Designing a minibinder against a bacterial RAMA domain-containing protein

The target is a bacterial RAMA domain-containing protein, with this sequence: MISKRQRKKIARQMPPVGTTLTAGHKGQPHTAVIVEAKDRPAGRAVKYGDEVFASLSGAAKAVTGHSTNGWVFWHPAEDSEQ

The starting binder is: GPAAEEEAAAGQIVPEKIEDELIALIKKTNRLQRSGASEKKIEYYQKRQDRVREKNGISEAWLDAIMDEYADQ

Modelled complex:
Amino acid sequence: MISKRQRKKIARQMPPVGTTLTAGHKGQPHTAVIVEAKDRPAGRAVKYGDEVFASLSGAAKAVTGHSTNGWVFWHPAEDSEQ
Amino acid sequence: GPAAEEEAAAGQIVPEKIEDELIALIKKTNRLQRSGASEKKIEYYQKRQDRVREKNGISEAWLDAIMDEYADQ
Repeated sequence: MISKRQRKKIARQMPPVGTTLTAGHKGQPHTAVIVEAKDRPAGRAVKYGDEVFASLSGAAKAVTGHSTNGWVFWHPAEDSEQ
Repeated sequence: GPAAEEEAAAGQIVPEKIEDELIALIKKTNRLQRSGASEKKIEYYQKRQDRVREKNGISEAWLDAIMDEYADQ
């Protein structure tokens, strides 16, 4: 019988709507944007390309093709473009 | 809707031994990324995370939530 571990869940809040996320992968720059998503519990999601993802990690996986921690992969940049 | 389905999947019950294995792989991958390891080496551990998740029927939403929890480690 497999036991269930009790663990305090830590909620992380996405950057504000409008925040640009940047990352490099295989020598290519990638960008994503935090967007409003009223149907989500936190009201925010990550838009990368033509898709909207529930999490930074989901968007990161779209870039790399593998499970990727989006909080390590993406770098928030307020006014990242002039 | 999709948000409720994703929330339920993120709350999936995962055996402690498998959870510990995935947490260890996540921490290893985080350390590699922060230390500037090669993308090939990082990818190796990311693929291992995927294989463990898939073999054990663990949702992507669950793994994403755990990666968020351990992002600082």

All structures and outcomes described here come from computational prediction, and real binding may differ.

The first trial makes the swap G11R in the binder's first helix, where the glycine has no lasting contact with the target. Predicted binding with G11R holds at about the starting level. The arginine only grazes target K9, which probably offers it little, since both are positive. The starting design remains the template, meaning the best design so far, on which each trial is built.

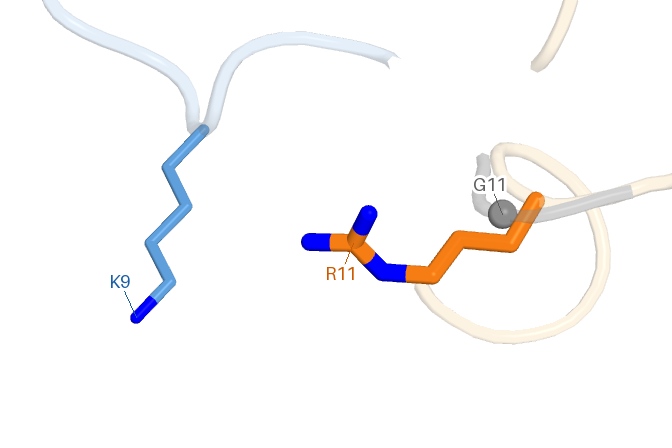
G11R beside target K9, with the old side chain in gray, the new one in orange and target residues in blue. Here and below, any dashes link polar atoms that lie close in one sampled model; only those that persist from model to model count as bonds in the text.

Also in the first helix, A3E replaces an alanine that rests against target R40. Relative to the template, A3E is predicted to make an equivalent binder, and it is not kept. One might expect a salt bridge to R40, but the glutamate instead sits near target D39, another negative charge. An opposite charge in the neighborhood does not guarantee a pairing.

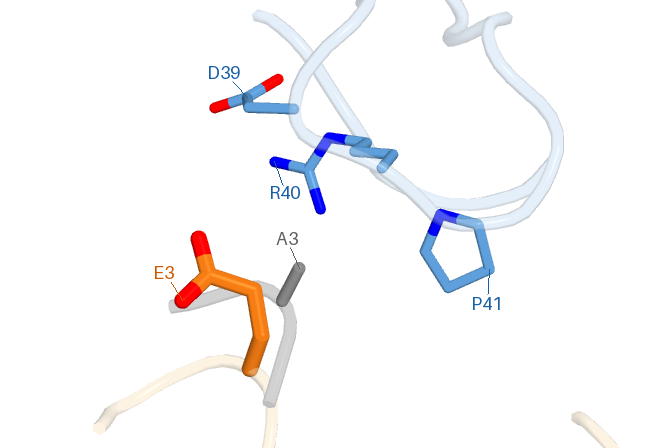
A3E with target D39, R40 and P41.

E69D shortens a glutamate in the fourth helix that forms a salt bridge with target R7. In the model, this basically leaves binding as it was. The aspartate gives up the bridge and hydrogen bonds to the backbone of target I10, so one polar interaction may be compensating for another. The template keeps E69.

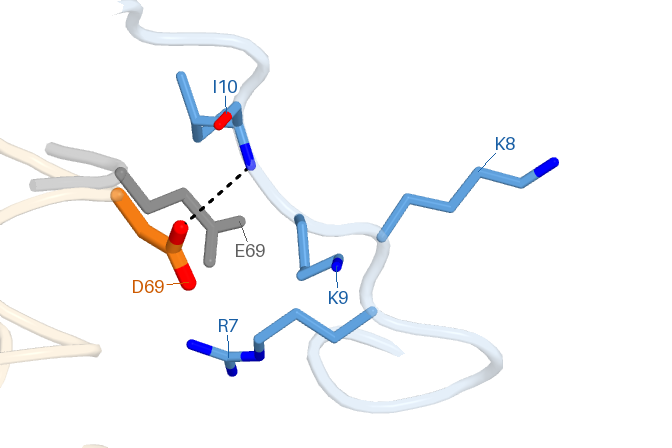
E69D with target R7, K8, K9 and I10.

In the third helix, K47R changes a lysine that lies against target H66. On predicted binding, K47R versus the template is a tie, and K47 stays. Arginine lies against the same histidine, and its broader charged tip finds no new partner, which may be why so little changes.

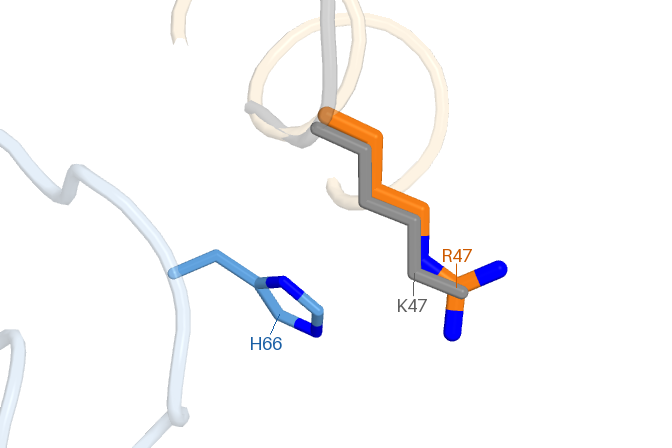
K47R beside target H66.

D68A trims an aspartate in the fourth helix. The old residue hydrogen bonds to and presses against target W71, and makes a backbone hydrogen bond with target R12. The D68A variant is predicted to bind more avidly than the template. Alanine keeps the backbone bond and the packing, although the hydrogen bond to W71 goes, as does the contact of binder D64 with target S57. Stripping water from a carboxylate is costly, and beside this tryptophan the cost plausibly exceeds what the hydrogen bond repays. D68A joins the template.

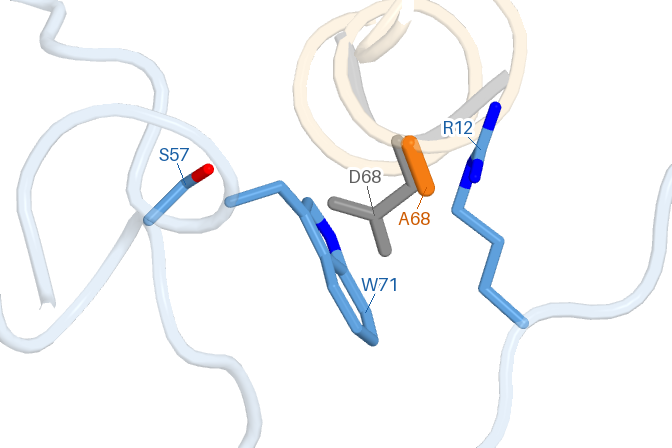
D68A with target R12, S57 and W71.

In the binder's tail, D72P replaces an aspartate that makes a salt bridge with target R12. With D72P introduced, computed affinity falls. Proline has a backbone hydrogen bond with R12 and touches target V72, but the bridge is gone. Binder A71 trades its packing against R12 for a backbone bond, and binder I66 loses target R7. The missing charge and proline's rigid backbone could both contribute. D72 stays.

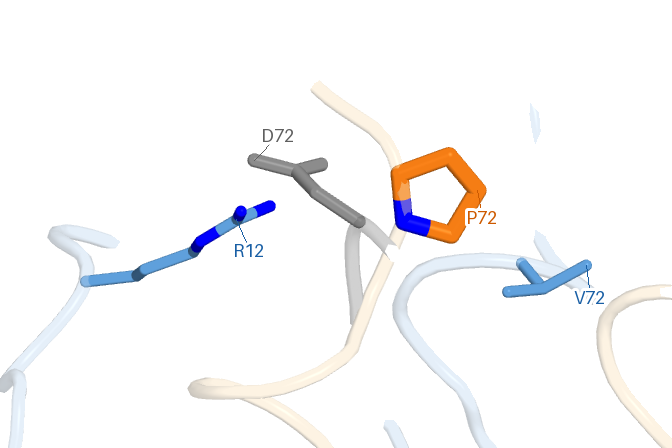
D72P with target R12 and V72.

Q33M alters a glutamine in the second helix that leans on target V72. Predicted binding with Q33M improves. Methionine keeps that contact and also reaches target F73. It is similar to glutamine in length and flexibility but lacks the polar amide, so it probably suits these hydrophobic neighbors better. The template now carries Q33M as well as D68A.

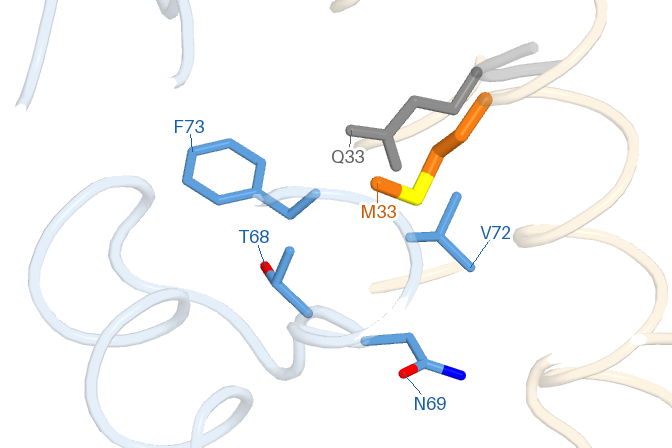
Q33M with target T68, N69, V72 and F73.

G11R is tried on this updated template, where the first-helix glycine still has no steady partner. Relative to the template, the swap is expected to make an equally good binder. The arginine settles on no target residue either. Elsewhere, binder Y70 gains a hydrogen bond to target R7, without evident benefit, and the swap is dropped.

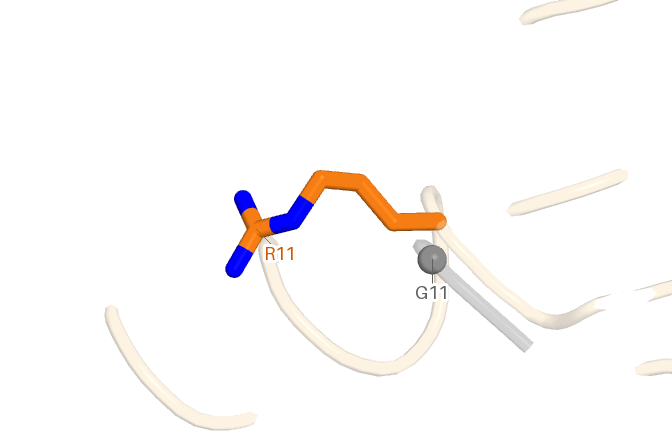
G11R, with no target residue near enough to be drawn.

Q49M replaces a third-helix glutamine that only brushes target S67. What Q49M does is boost predicted binding. Methionine also just brushes S67, while binder Q46 and D50 stop packing against that serine, so the contacts do not explain the gain. An effect on the binder's own helix or internal packing is possible, but that is conjecture. Q49M is carried forward in the template.

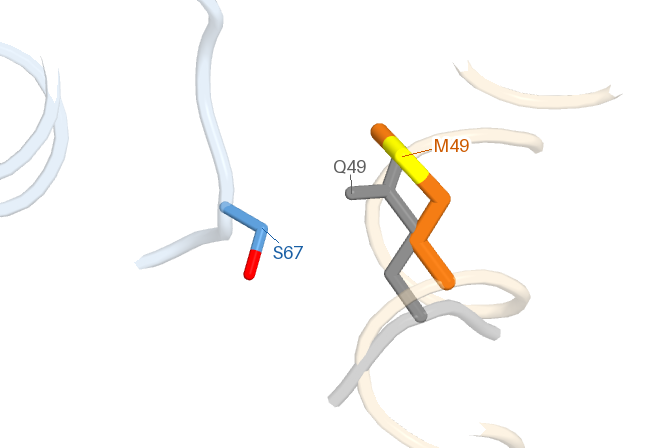
Q49M beside target S67.

Earlier in the third helix, E39D shortens a glutamate that rests on target H25 and K26 and hydrogen bonds to the K26 backbone. Between E39D and the template, modelled binding comes out even. Aspartate retains both interactions with K26 but no longer lies against H25, suggesting that the histidine contact adds little. E39 is retained.

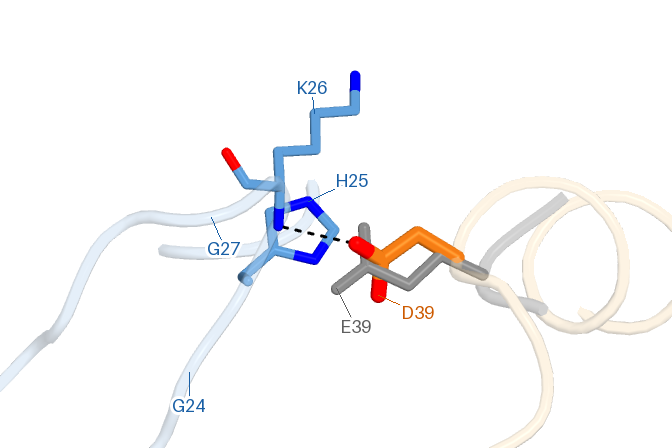
E39D with target G24, H25, K26 and G27.

T29S removes a methyl group from a second-helix threonine that has no consistent target contact. The T29S variant is expected to bind about as well as the template. Serine likewise has no partner, though binder Q46 shifts its packing from target H66 to target S67, and binder D50 comes to rest on H66. These rearrangements appear to have little net effect, and the template is unchanged.

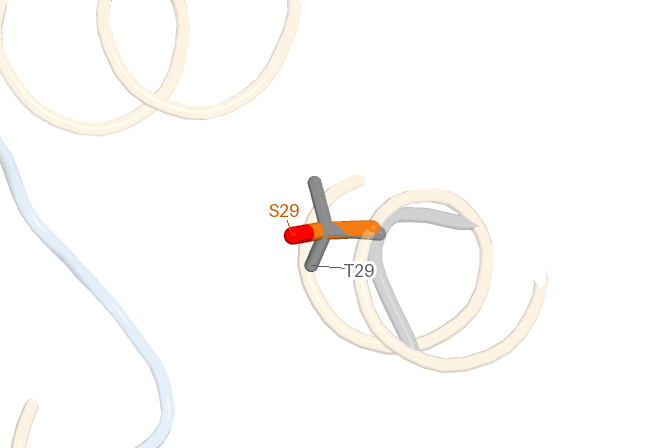
T29S, with no target residue close enough to show.

G11R returns, now with Q49M present and the glycine still lacking a regular contact. With the arginine introduced, predicted affinity holds steady. Again it forms no lasting interaction, and G11 stays. The same result on different templates suggests that this position lies outside the working interface.

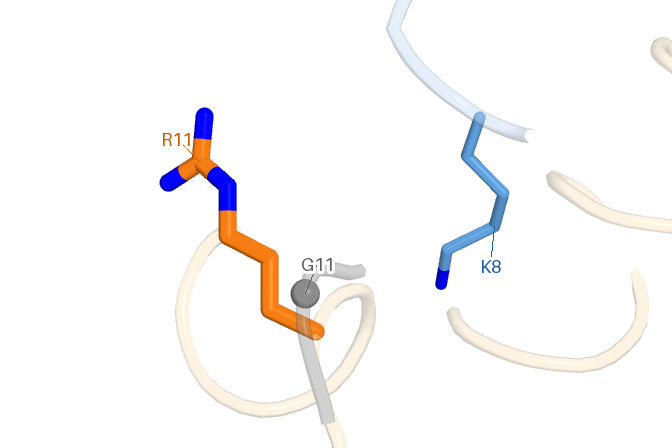
G11R with target K8.

D64N neutralizes a fourth-helix aspartate that hydrogen bonds to target S55 and sits against target S57. Computed binding with D64N holds. Asparagine preserves both contacts, and farther away binder E16 picks up packing against target R5. A serine hydroxyl can bond with either an amide or a carboxylate, so the charge seems dispensable here. The template keeps D64.

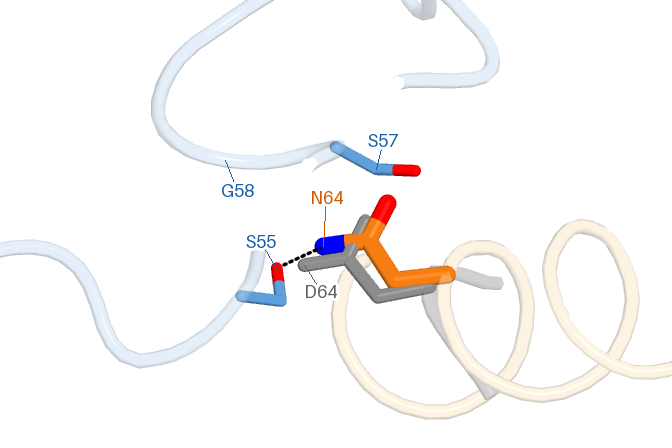
D64N with target S55, S57 and G58.

In the second helix, I26F puts an aromatic ring in place of an isoleucine that lightly touches target N69. Relative to the template, I26F is predicted to make a far poorer binder. Phenylalanine does press against N69, but binder M67 loses its backbone hydrogen bond with that residue. Binder N30 also loses contact with target V72, and binder D64 with target S57. The ring probably fits this space badly and unseats its neighbors. I26 stays.

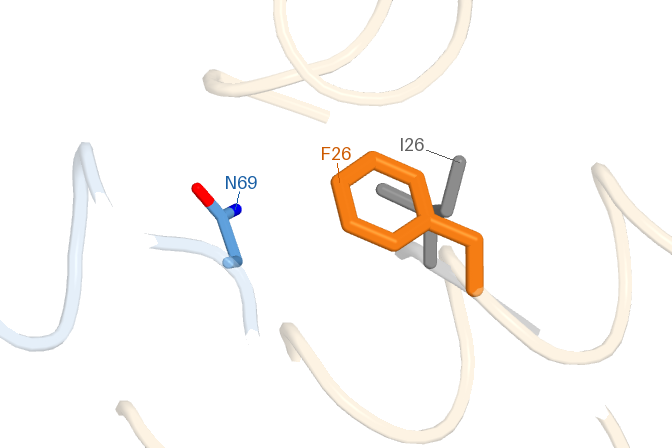
I26F beside target N69.

K47L exchanges the third-helix lysine lying against target H66 for an uncharged, branched residue. In essence, K47L leaves predicted binding where it was. Leucine still lies against H66, while binder E69 loses its packing with target I10. Since lysine, arginine and leucine perform alike, the histidine seems to need only a side chain to rest on, charged or not. The swap is not adopted.

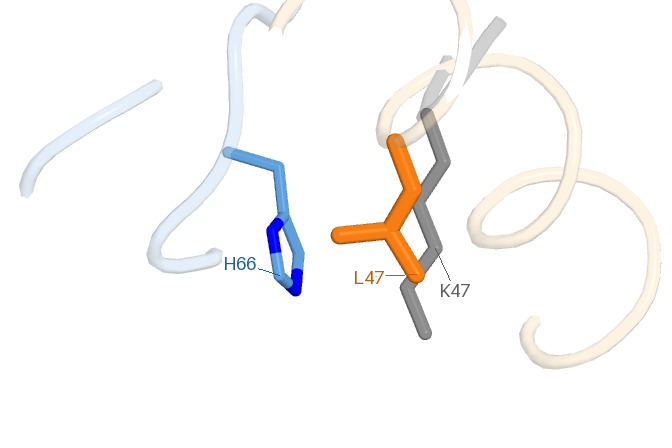
K47L beside target H66.

A68G removes the methyl group of the fourth-helix alanine, which touches target W71 and has a backbone hydrogen bond with target R12. In predicted binding, neither A68G nor the template has the advantage. Glycine keeps the backbone bond but loses W71. Binder D64 parts from target S57, binder E69 loses its packing with target I10 and its backbone bond with R12, and binder D50 regains packing with target S67. That glycine matches alanine suggests the earlier gain comes mostly from removing aspartate. A68 remains.

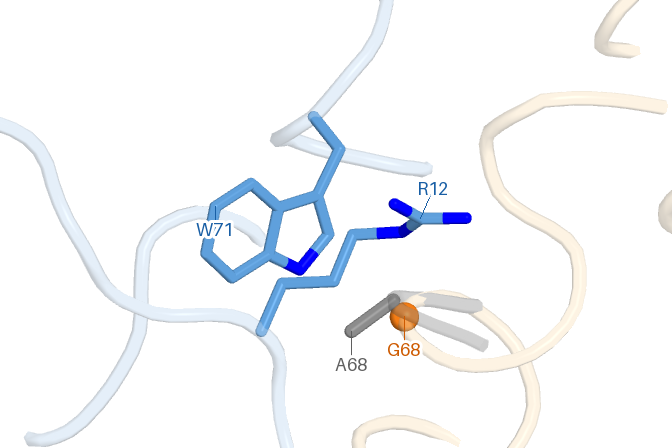
A68G with target R12 and W71.

I26Q substitutes a polar side chain for the second-helix isoleucine that skims target N69. The I26Q variant is predicted to bind less avidly than the template and is set aside. Glutamine packs against N69, and binder D64 loses target S57, although that loss also accompanies D68A and so is a weak explanation. Both glutamine and phenylalanine reach farther than isoleucine, make fuller contact with N69 and fare worse. A compact hydrophobic residue may simply fit this space best.

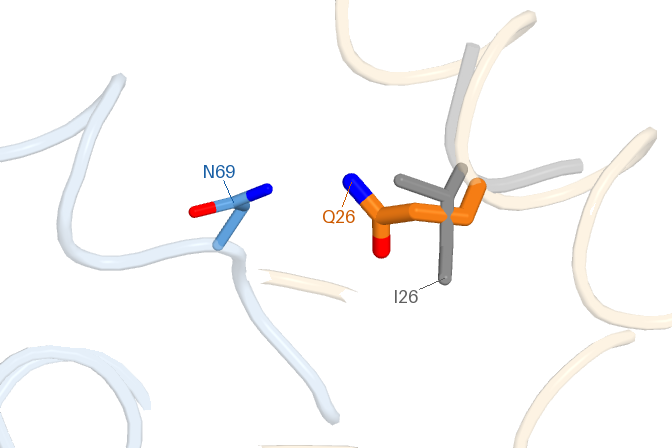
I26Q beside target N69.

The best design overall combines Q33M, Q49M and D68A. It is predicted to bind far better than the starting design, and its interface is modelled with confidence. Its sequence is: GPAAEEEAAAGQIVPEKIEDELIALIKKTNRLMRSGASEKKIEYYQKRMDRVREKNGISEAWLDAIMAEYADQ

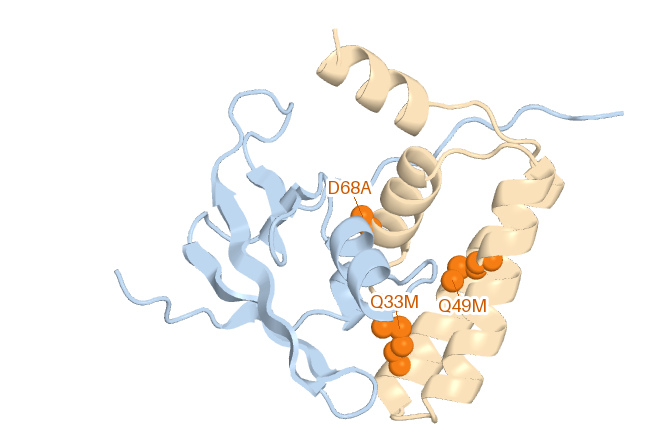
The whole final complex, with the target in pale blue, the binder in pale orange and the side chains changed by Q33M, Q49M and D68A as orange spheres.

For this target, the predictions favor a binder that meets the patch around target W71 and V72 with nonpolar surfaces and answers the target's basic residues with acids. Binder position 33 does better with methionine against V72, and position 68 with a small, uncharged residue beside W71. Binder M67 lies on target T68 and N69, binder N30 hydrogen bonds to N69, and binder A71 rests on target R12 and W71. Methionine is also favored at binder position 49, for reasons the contacts leave open.

Among the charged contacts, binder E6, E19, E60, E69 and D72 pair with target R40, R5, K61, R7 and R12, respectively. Only the last two pairs are probed here: position 69 tolerates a shorter acid, while position 72 does better with aspartate than with proline. Along the third helix, binder E39, E43, Q46, K47 and D50 engage target H25, K26 and H66 through T68. Either acid serves at binder position 39, lysine, arginine or leucine at 47, and an acid or its amide at 64, opposite target S55.

The predictions argue against aspartate at binder position 68, proline at 72, and replacing I26 with glutamine or, especially, phenylalanine. They offer no reward for adding glutamate at position 3 or arginine at 11. Above all, they favor judging a side chain by how it suits its surroundings, since a new contact can accompany a poorer design and a lost hydrogen bond a better one.